# A nanobody against a Hymenobacter DUF4375 protein

The surface this nanobody covered was mostly helical, a patch of hydrophobic side chains interspersed with acidic residues and asparagines. It belonged to a DUF4375 domain-containing protein from an unclassified Hymenobacter, and the sequence used may represent a single domain. All structures and outcomes here were computed, so any statement about binding is a prediction from a modelled interface, not a measurement.

Target sequence: MLDLQSLTDDELLNYVVDYAFQQEERLTELSVPVQTVYFISNFEAEFYNGGIQQFLTNSSGQFAKETAASFASIGASGLAALLQEAAALGPESTDEEALAKLNHELHAIYPTSAEGNVGDQLSSYLRNQPAESLPGISSPAAG

Starting nanobody: DVQLQASGGGSVQAGGSLRLSCVASQNISGKFFVGWYRQVPGSQRERVALIFREEISYAGSVEGRFTISRDNAKNSIYLQMNNLKPEDSAVYYCRAGLFGGYWGQGTQVTVSS

Residues are numbered sequentially along each chain, without an antibody numbering scheme. At the start, the binder's CDR1 lay against target Asp18, Phe21 and Ala45, CDR2 reached from Glu24 across to Asn49, and CDR3 settled around Val17 and Glu44. Each trial mutated the baseline, the best design up to that point, and was compared with it.

## Trial 1: serine 57 to histidine

Changing serine 57 to histidine in CDR2 ranked lower. The serine had rested against target Asn49, whereas the variant could not be placed confidently on the target. An imidazole ring may have been too bulky for that close approach.

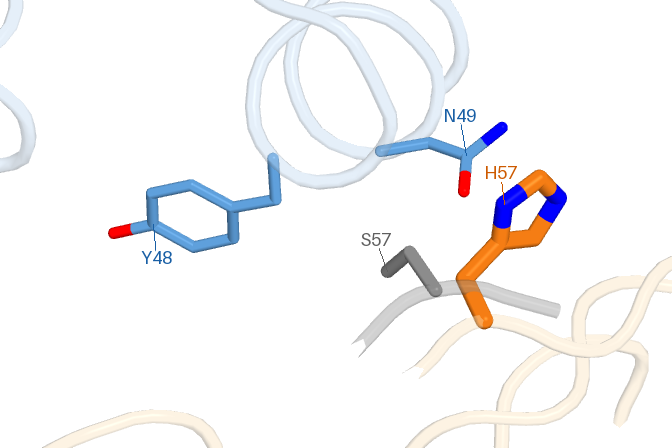
Serine 57 to histidine near target Tyr48 and Asn49, with the old side chain gray, the new one orange and target residues blue. Here and below, any dashes link polar atoms that lie close in one sampled model; the text follows the consensus of the predictions, so the two can differ.

## Trial 2: leucine 50 to tyrosine and glycine 100 to serine

Mutating leucine 50 to tyrosine in CDR2 and glycine 100 to serine in CDR3 left the ranking about level. Tyr50 leaned on target Tyr48 as leucine had, and position 100 still only grazed target Asp10. CDR1 gained some packing while CDR2 lost contacts, perhaps an even trade. The baseline stayed.

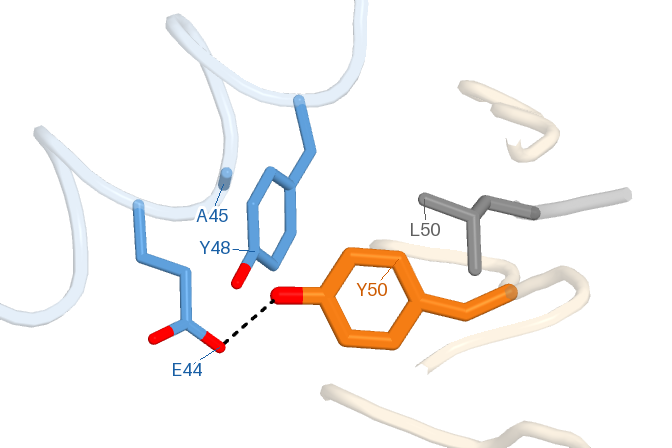
Leucine 50 to tyrosine, with target Glu44, Ala45 and Tyr48.

## Trial 3: phenylalanine 99 to arginine

Phenylalanine 99 to arginine, in CDR3, came out behind in the prediction. The ring had nestled among target Leu13, Val17, Ile40, Val118 and Leu122, with its backbone hydrogen-bonded to Glu44. Arginine gave no reliable pose, probably because a charge is costly to bury in so hydrophobic a pocket.

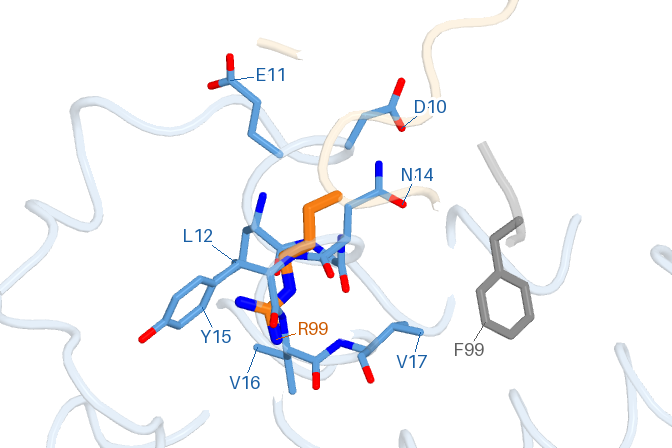
Phenylalanine 99 to arginine, overlaid on the baseline pose, with target Asp10 through Val17.

## Trial 4: phenylalanine 99 to asparagine

With phenylalanine 99 to asparagine, the design ranked lower, and its position on the target was uncertain. A small, neutral amide thus served no better as a stand-in for the ring, suggesting that the pocket needed nonpolar bulk.

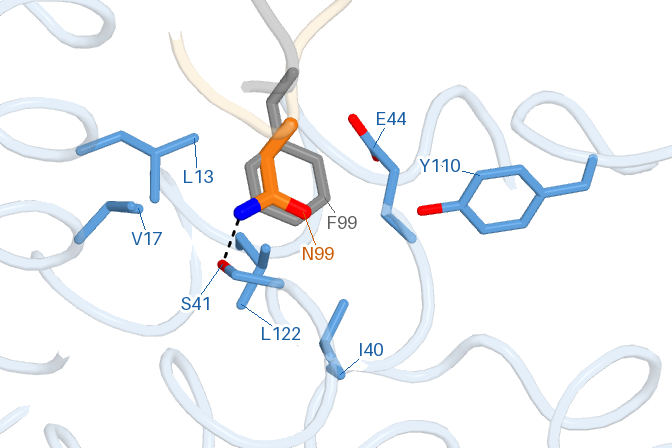
Phenylalanine 99 to asparagine, with target Leu13, Val17, Ile40, Glu44 and Leu122.

## Trial 5: arginine 53 to histidine

Arginine 53 to histidine, in CDR2, fell behind the baseline. Arginine had lain against target Phe21 and formed a salt bridge with Glu24. The variant had no dependable pose; histidine, shorter and mostly uncharged, presumably could not maintain the bridge.

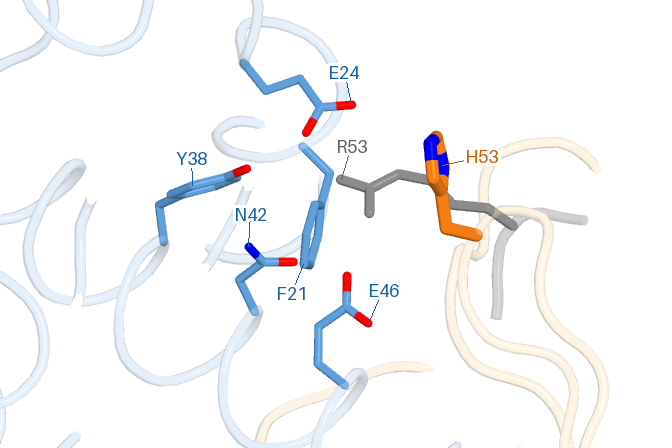
Arginine 53 to histidine, overlaid on the baseline pose, with target Phe21, Glu24, Tyr38, Asn42 and Glu46.

## Trial 6: glycine 97 to leucine

The CDR3 mutation glycine 97 to leucine ranked lower. Glycine had made no steady contact with the target, and the variant could not be docked with confidence, so the contacts offered no explanation. Leucine may have crowded its surroundings in this design.

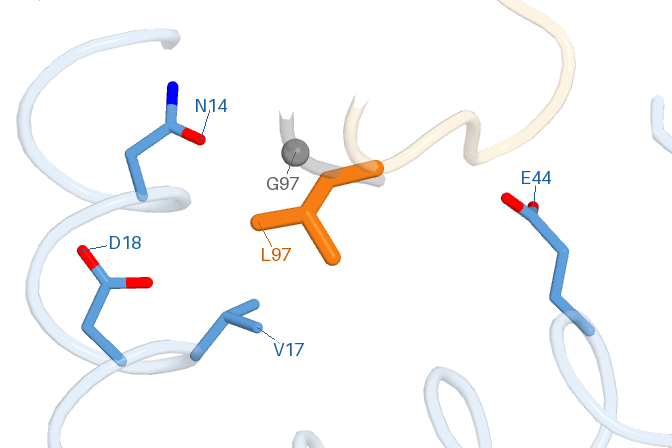
Glycine 97 to leucine, with target Asn14, Val17, Asp18 and Glu44.

## Trial 7: leucine 98 to lysine

Changing leucine 98 to lysine in CDR3 put the design behind in the prediction. Leucine had fitted among target Phe21, Ser41, Glu44 and Ala45, and no convincing pose emerged with lysine. Despite the nearby acid, this spot seemed to suit a compact nonpolar group.

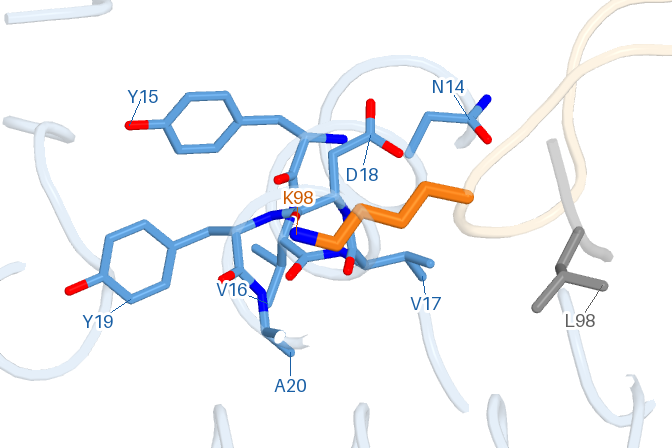
Leucine 98 to lysine, overlaid on the baseline pose, with target Asn14 through Ala20.

## Trial 8: leucine 50 to threonine

Leucine 50 to threonine ranked higher and became the baseline. The binder gave up packing against target Tyr48 for a hydrogen bond from Thr50 to target Asn49, and its Phe52 now touched Asn49 too. A short hydroxyl side chain apparently made a good partner for that amide.

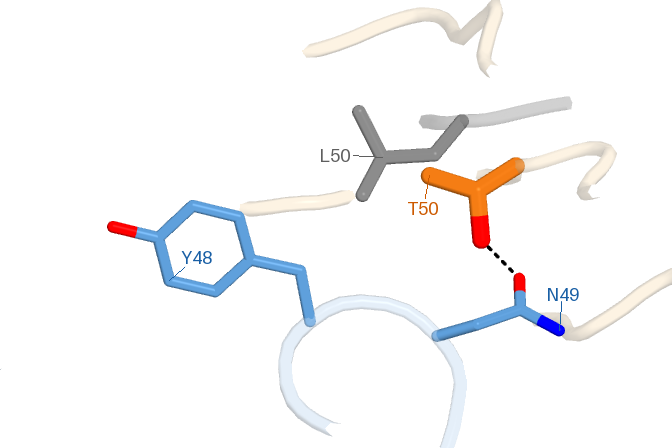
Leucine 50 to threonine, with target Tyr48 and Asn49.

## Trial 9: phenylalanine 32 to tyrosine and arginine 95 to threonine

Together, phenylalanine 32 to tyrosine in CDR1 and arginine 95 to threonine in CDR3 came out about even, and neither was kept. Tyr32 preserved the ring contact with target Phe21, while Thr95 lost the salt bridge to target Glu44. That bridge looked dispensable, although the paired mutations could have offset each other.

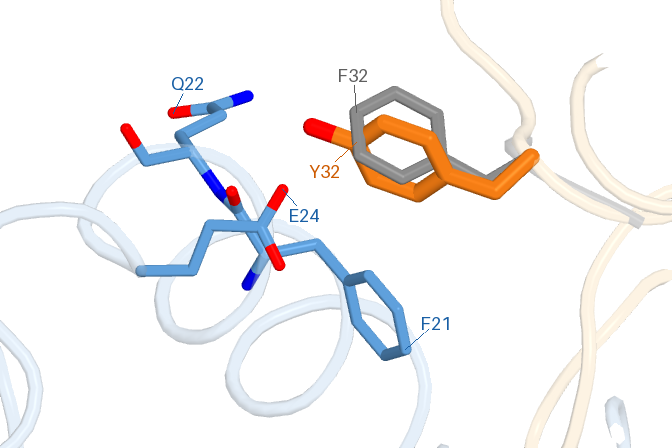
Phenylalanine 32 to tyrosine, with target Phe21, Gln22 and Glu24.

## Trial 10: lysine 31 to asparagine and serine 57 to lysine

Combining lysine 31 to asparagine in CDR1 with serine 57 to lysine ranked lower. Asn31 only brushed target Asp18, where lysine had packed and made a salt bridge. Lys57 still touched target Asn49 but lacked the hydrogen bond that serine made to its backbone in this baseline. Either loss could have been responsible.

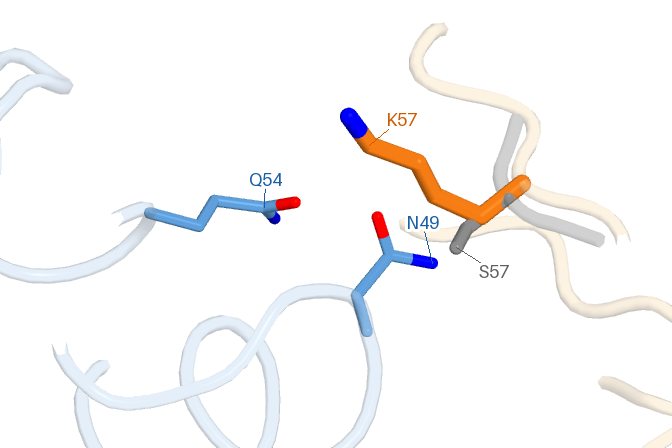
Serine 57 to lysine, with target Asn49 and Gln54.

## Trial 11: serine 57 to threonine

Serine 57 to threonine made no real difference to the ranking. Threonine retained both the packing and the bond to the backbone of target Asn49, and added another hydrogen bond to that residue. A small hydroxyl side chain seemed sufficient here, and serine stayed.

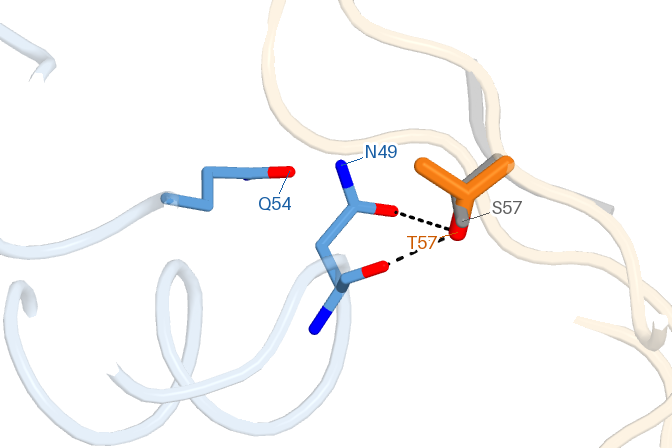
Serine 57 to threonine, with target Asn49 and Gln54.

## Trial 12: leucine 98 to phenylalanine

Leucine 98 to phenylalanine came out behind. The ring reached target Val17 but lost Glu44, while the binder's Phe99 lost its packing on target Leu13 and its backbone bond to Glu44. The larger side chain may have nudged its neighbour out of position, so hydrophobicity alone was apparently not enough.

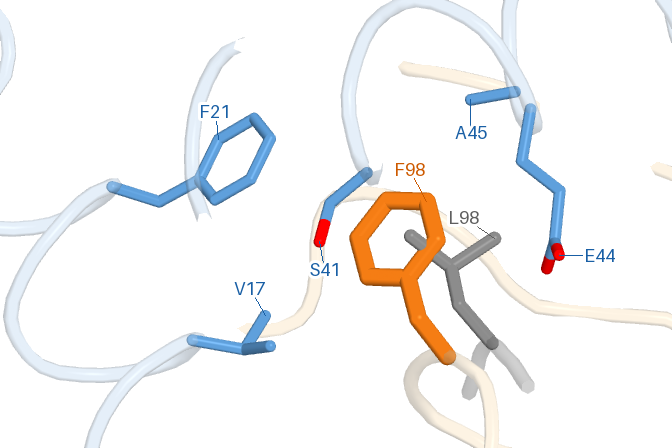
Leucine 98 to phenylalanine, with target Val17, Phe21, Ser41, Glu44 and Ala45.

## Trial 13: glycine 30 to tyrosine

After glycine 30 to tyrosine in CDR1, the ranking was essentially unchanged. Tyrosine packed against target Asp18, which glycine had scarcely reached, but the binder's Lys31 lost its own packing there and gained a hydrogen bond to target Asn14. Phe99 also lost its backbone bond. Contacts were mostly reshuffled, and glycine was retained.

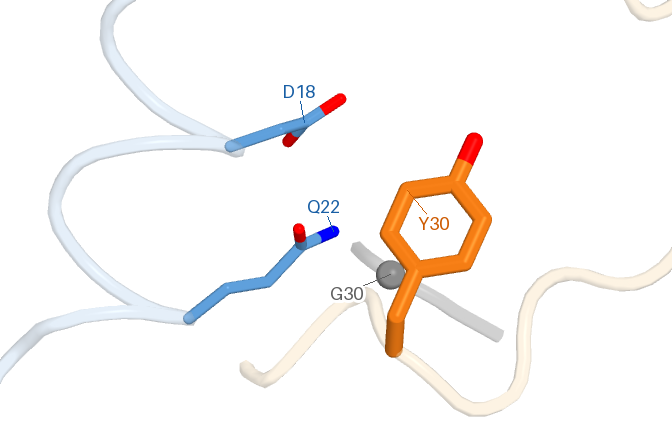
Glycine 30 to tyrosine, with target Asp18 and Gln22.

## Trial 14: arginine 53 to phenylalanine

Arginine 53 to phenylalanine ranked far lower. In this baseline, arginine hydrogen-bonded to target Asn42 as well as engaging Phe21 and Glu24. The variant had no trustworthy pose. As with histidine, a ring probably could not replace a long, charged hydrogen-bond donor.

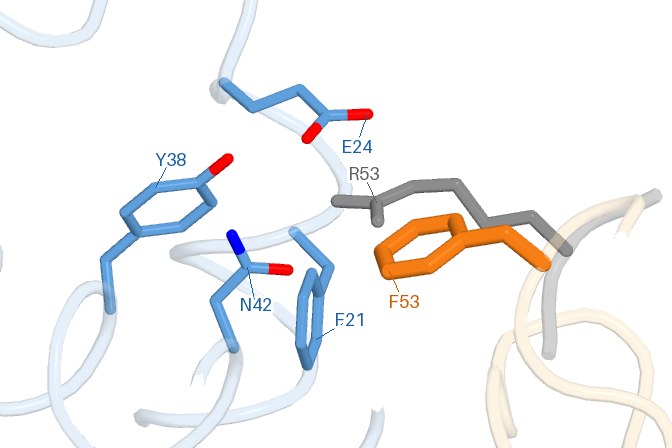
Arginine 53 to phenylalanine, overlaid on the baseline pose, with target Phe21, Glu24, Tyr38 and Asn42.

## Trial 15: tyrosine 102 to tryptophan

Tyrosine 102 to tryptophan, in CDR3, came out ahead in the prediction and was carried forward. Tyrosine had hydrogen-bonded to target Asn14, which tryptophan hardly touched. Instead, binder Lys31 bonded to Asn14 and binder Arg47 to the backbone of target Tyr48, while Phe99 lost its bond to Glu44. These contacts did not clearly explain the gain, which may have been indirect.

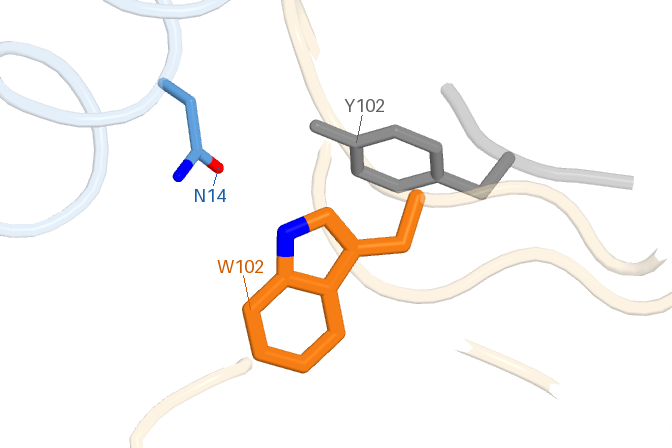
Tyrosine 102 to tryptophan, with target Asn14.

## Trial 16: phenylalanine 33 to threonine and glycine 97 to valine

Pairing phenylalanine 33 to threonine in CDR1 with glycine 97 to valine ranked higher, and both entered the baseline. Phe33 had packed only against target Ala45; Thr33 kept that contact, hydrogen-bonded to the Ala45 backbone and reached Tyr48 and Asn49. Val97 packed against target Glu44 and Tyr48, where glycine had offered nothing steady. Phe99 regained its backbone bond, although the new Lys31 and Arg47 bonds disappeared.

Neither mutation could be credited alone. Valine may have fitted where leucine had not because it is shorter, or because removing the Phe33 ring made room.

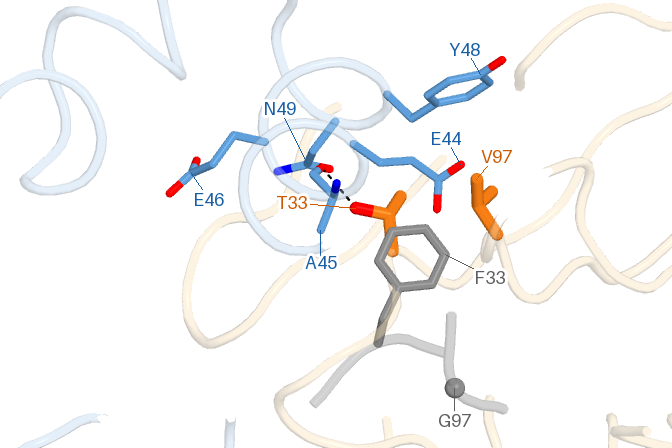
Phenylalanine 33 to threonine and glycine 97 to valine, with target Glu44, Ala45, Glu46, Tyr48 and Asn49.

## Trial 17: glycine 30 to asparagine

Glycine 30 to asparagine ranked level with the baseline and was not adopted. Both residues merely skimmed target Phe21. Taken with the tyrosine result, this suggested a tolerant position at the rim of the interface.

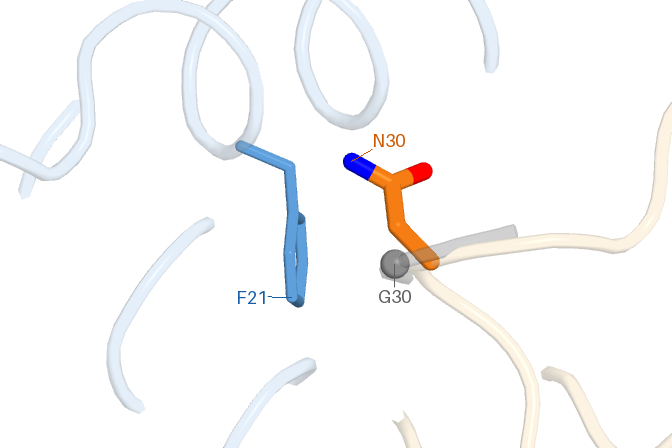
Glycine 30 to asparagine, with target Phe21.

## Trial 18: threonine 50 to valine

With threonine 50 to valine, the design came out behind. Valine touched target Asn49 but could not hydrogen-bond to it, and binder Glu55 lost its bond to target Asn58, among other shifts. Since valine is nearly threonine's shape, the comparison pointed to the hydroxyl as the useful feature.

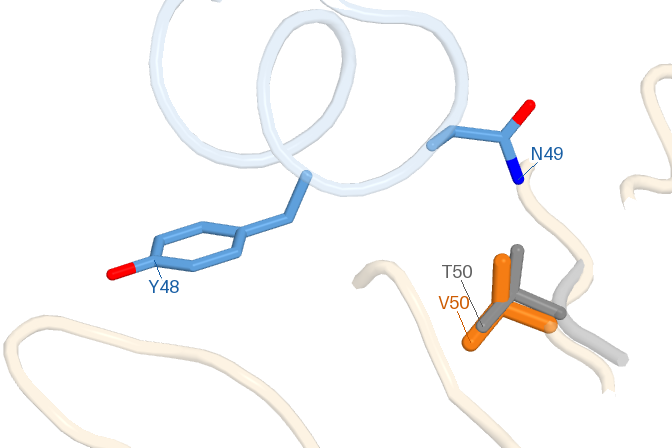
Threonine 50 to valine, with target Tyr48 and Asn49.

## What this target wants from a binder

The best design came from trial 16 and ranked far higher than the start, with a confidently predicted interface. It carried phenylalanine 33 to threonine, leucine 50 to threonine, glycine 97 to valine and tyrosine 102 to tryptophan.

Final nanobody: DVQLQASGGGSVQAGGSLRLSCVASQNISGKFTVGWYRQVPGSQRERVATIFREEISYAGSVEGRFTISRDNAKNSIYLQMNNLKPEDSAVYYCRAVLFGGWWGQGTQVTVSS

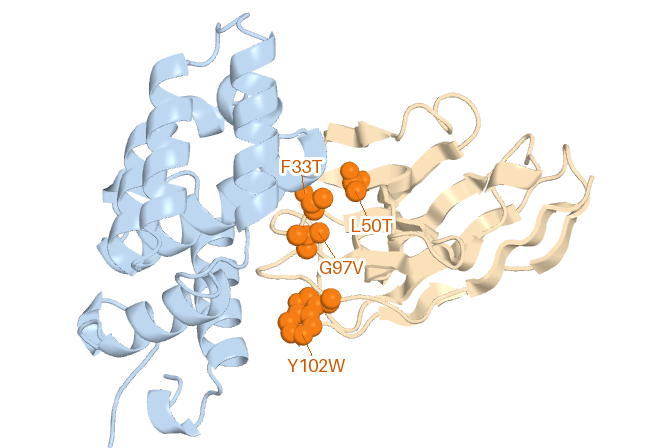
The whole final complex, with the target pale blue, the binder pale orange and the mutated side chains as orange spheres.

The predictions favored a hydrophobic anchor, binder Phe99, in the pocket lined by target Leu13, Val118 and Leu122. They also favored binder Arg53, which in the final model paired with target Glu24 and hydrogen-bonded to Tyr38 and Asn42. Binder Lys31 kept its salt bridge to target Asp18, though it was never tested alone.

Around target Asn49, the preference was for small hydroxyl side chains: threonine at binder position 50 and serine or threonine at 57. Binder Phe52 and Glu55 supported that region but were never varied. Thr33 and Val97 were favored as a pair against the target helix from Glu44 to Asn49. Leucine was preferred at binder position 98 and tryptophan at 102, although neither featured among the final contacts.

By these predictions, a binder should avoid polar or charged residues at 99, rings at 53, lysine or phenylalanine at 98, bulky side chains at 57, leucine at 97 while Phe33 remains, and loss of the hydroxyl at 50.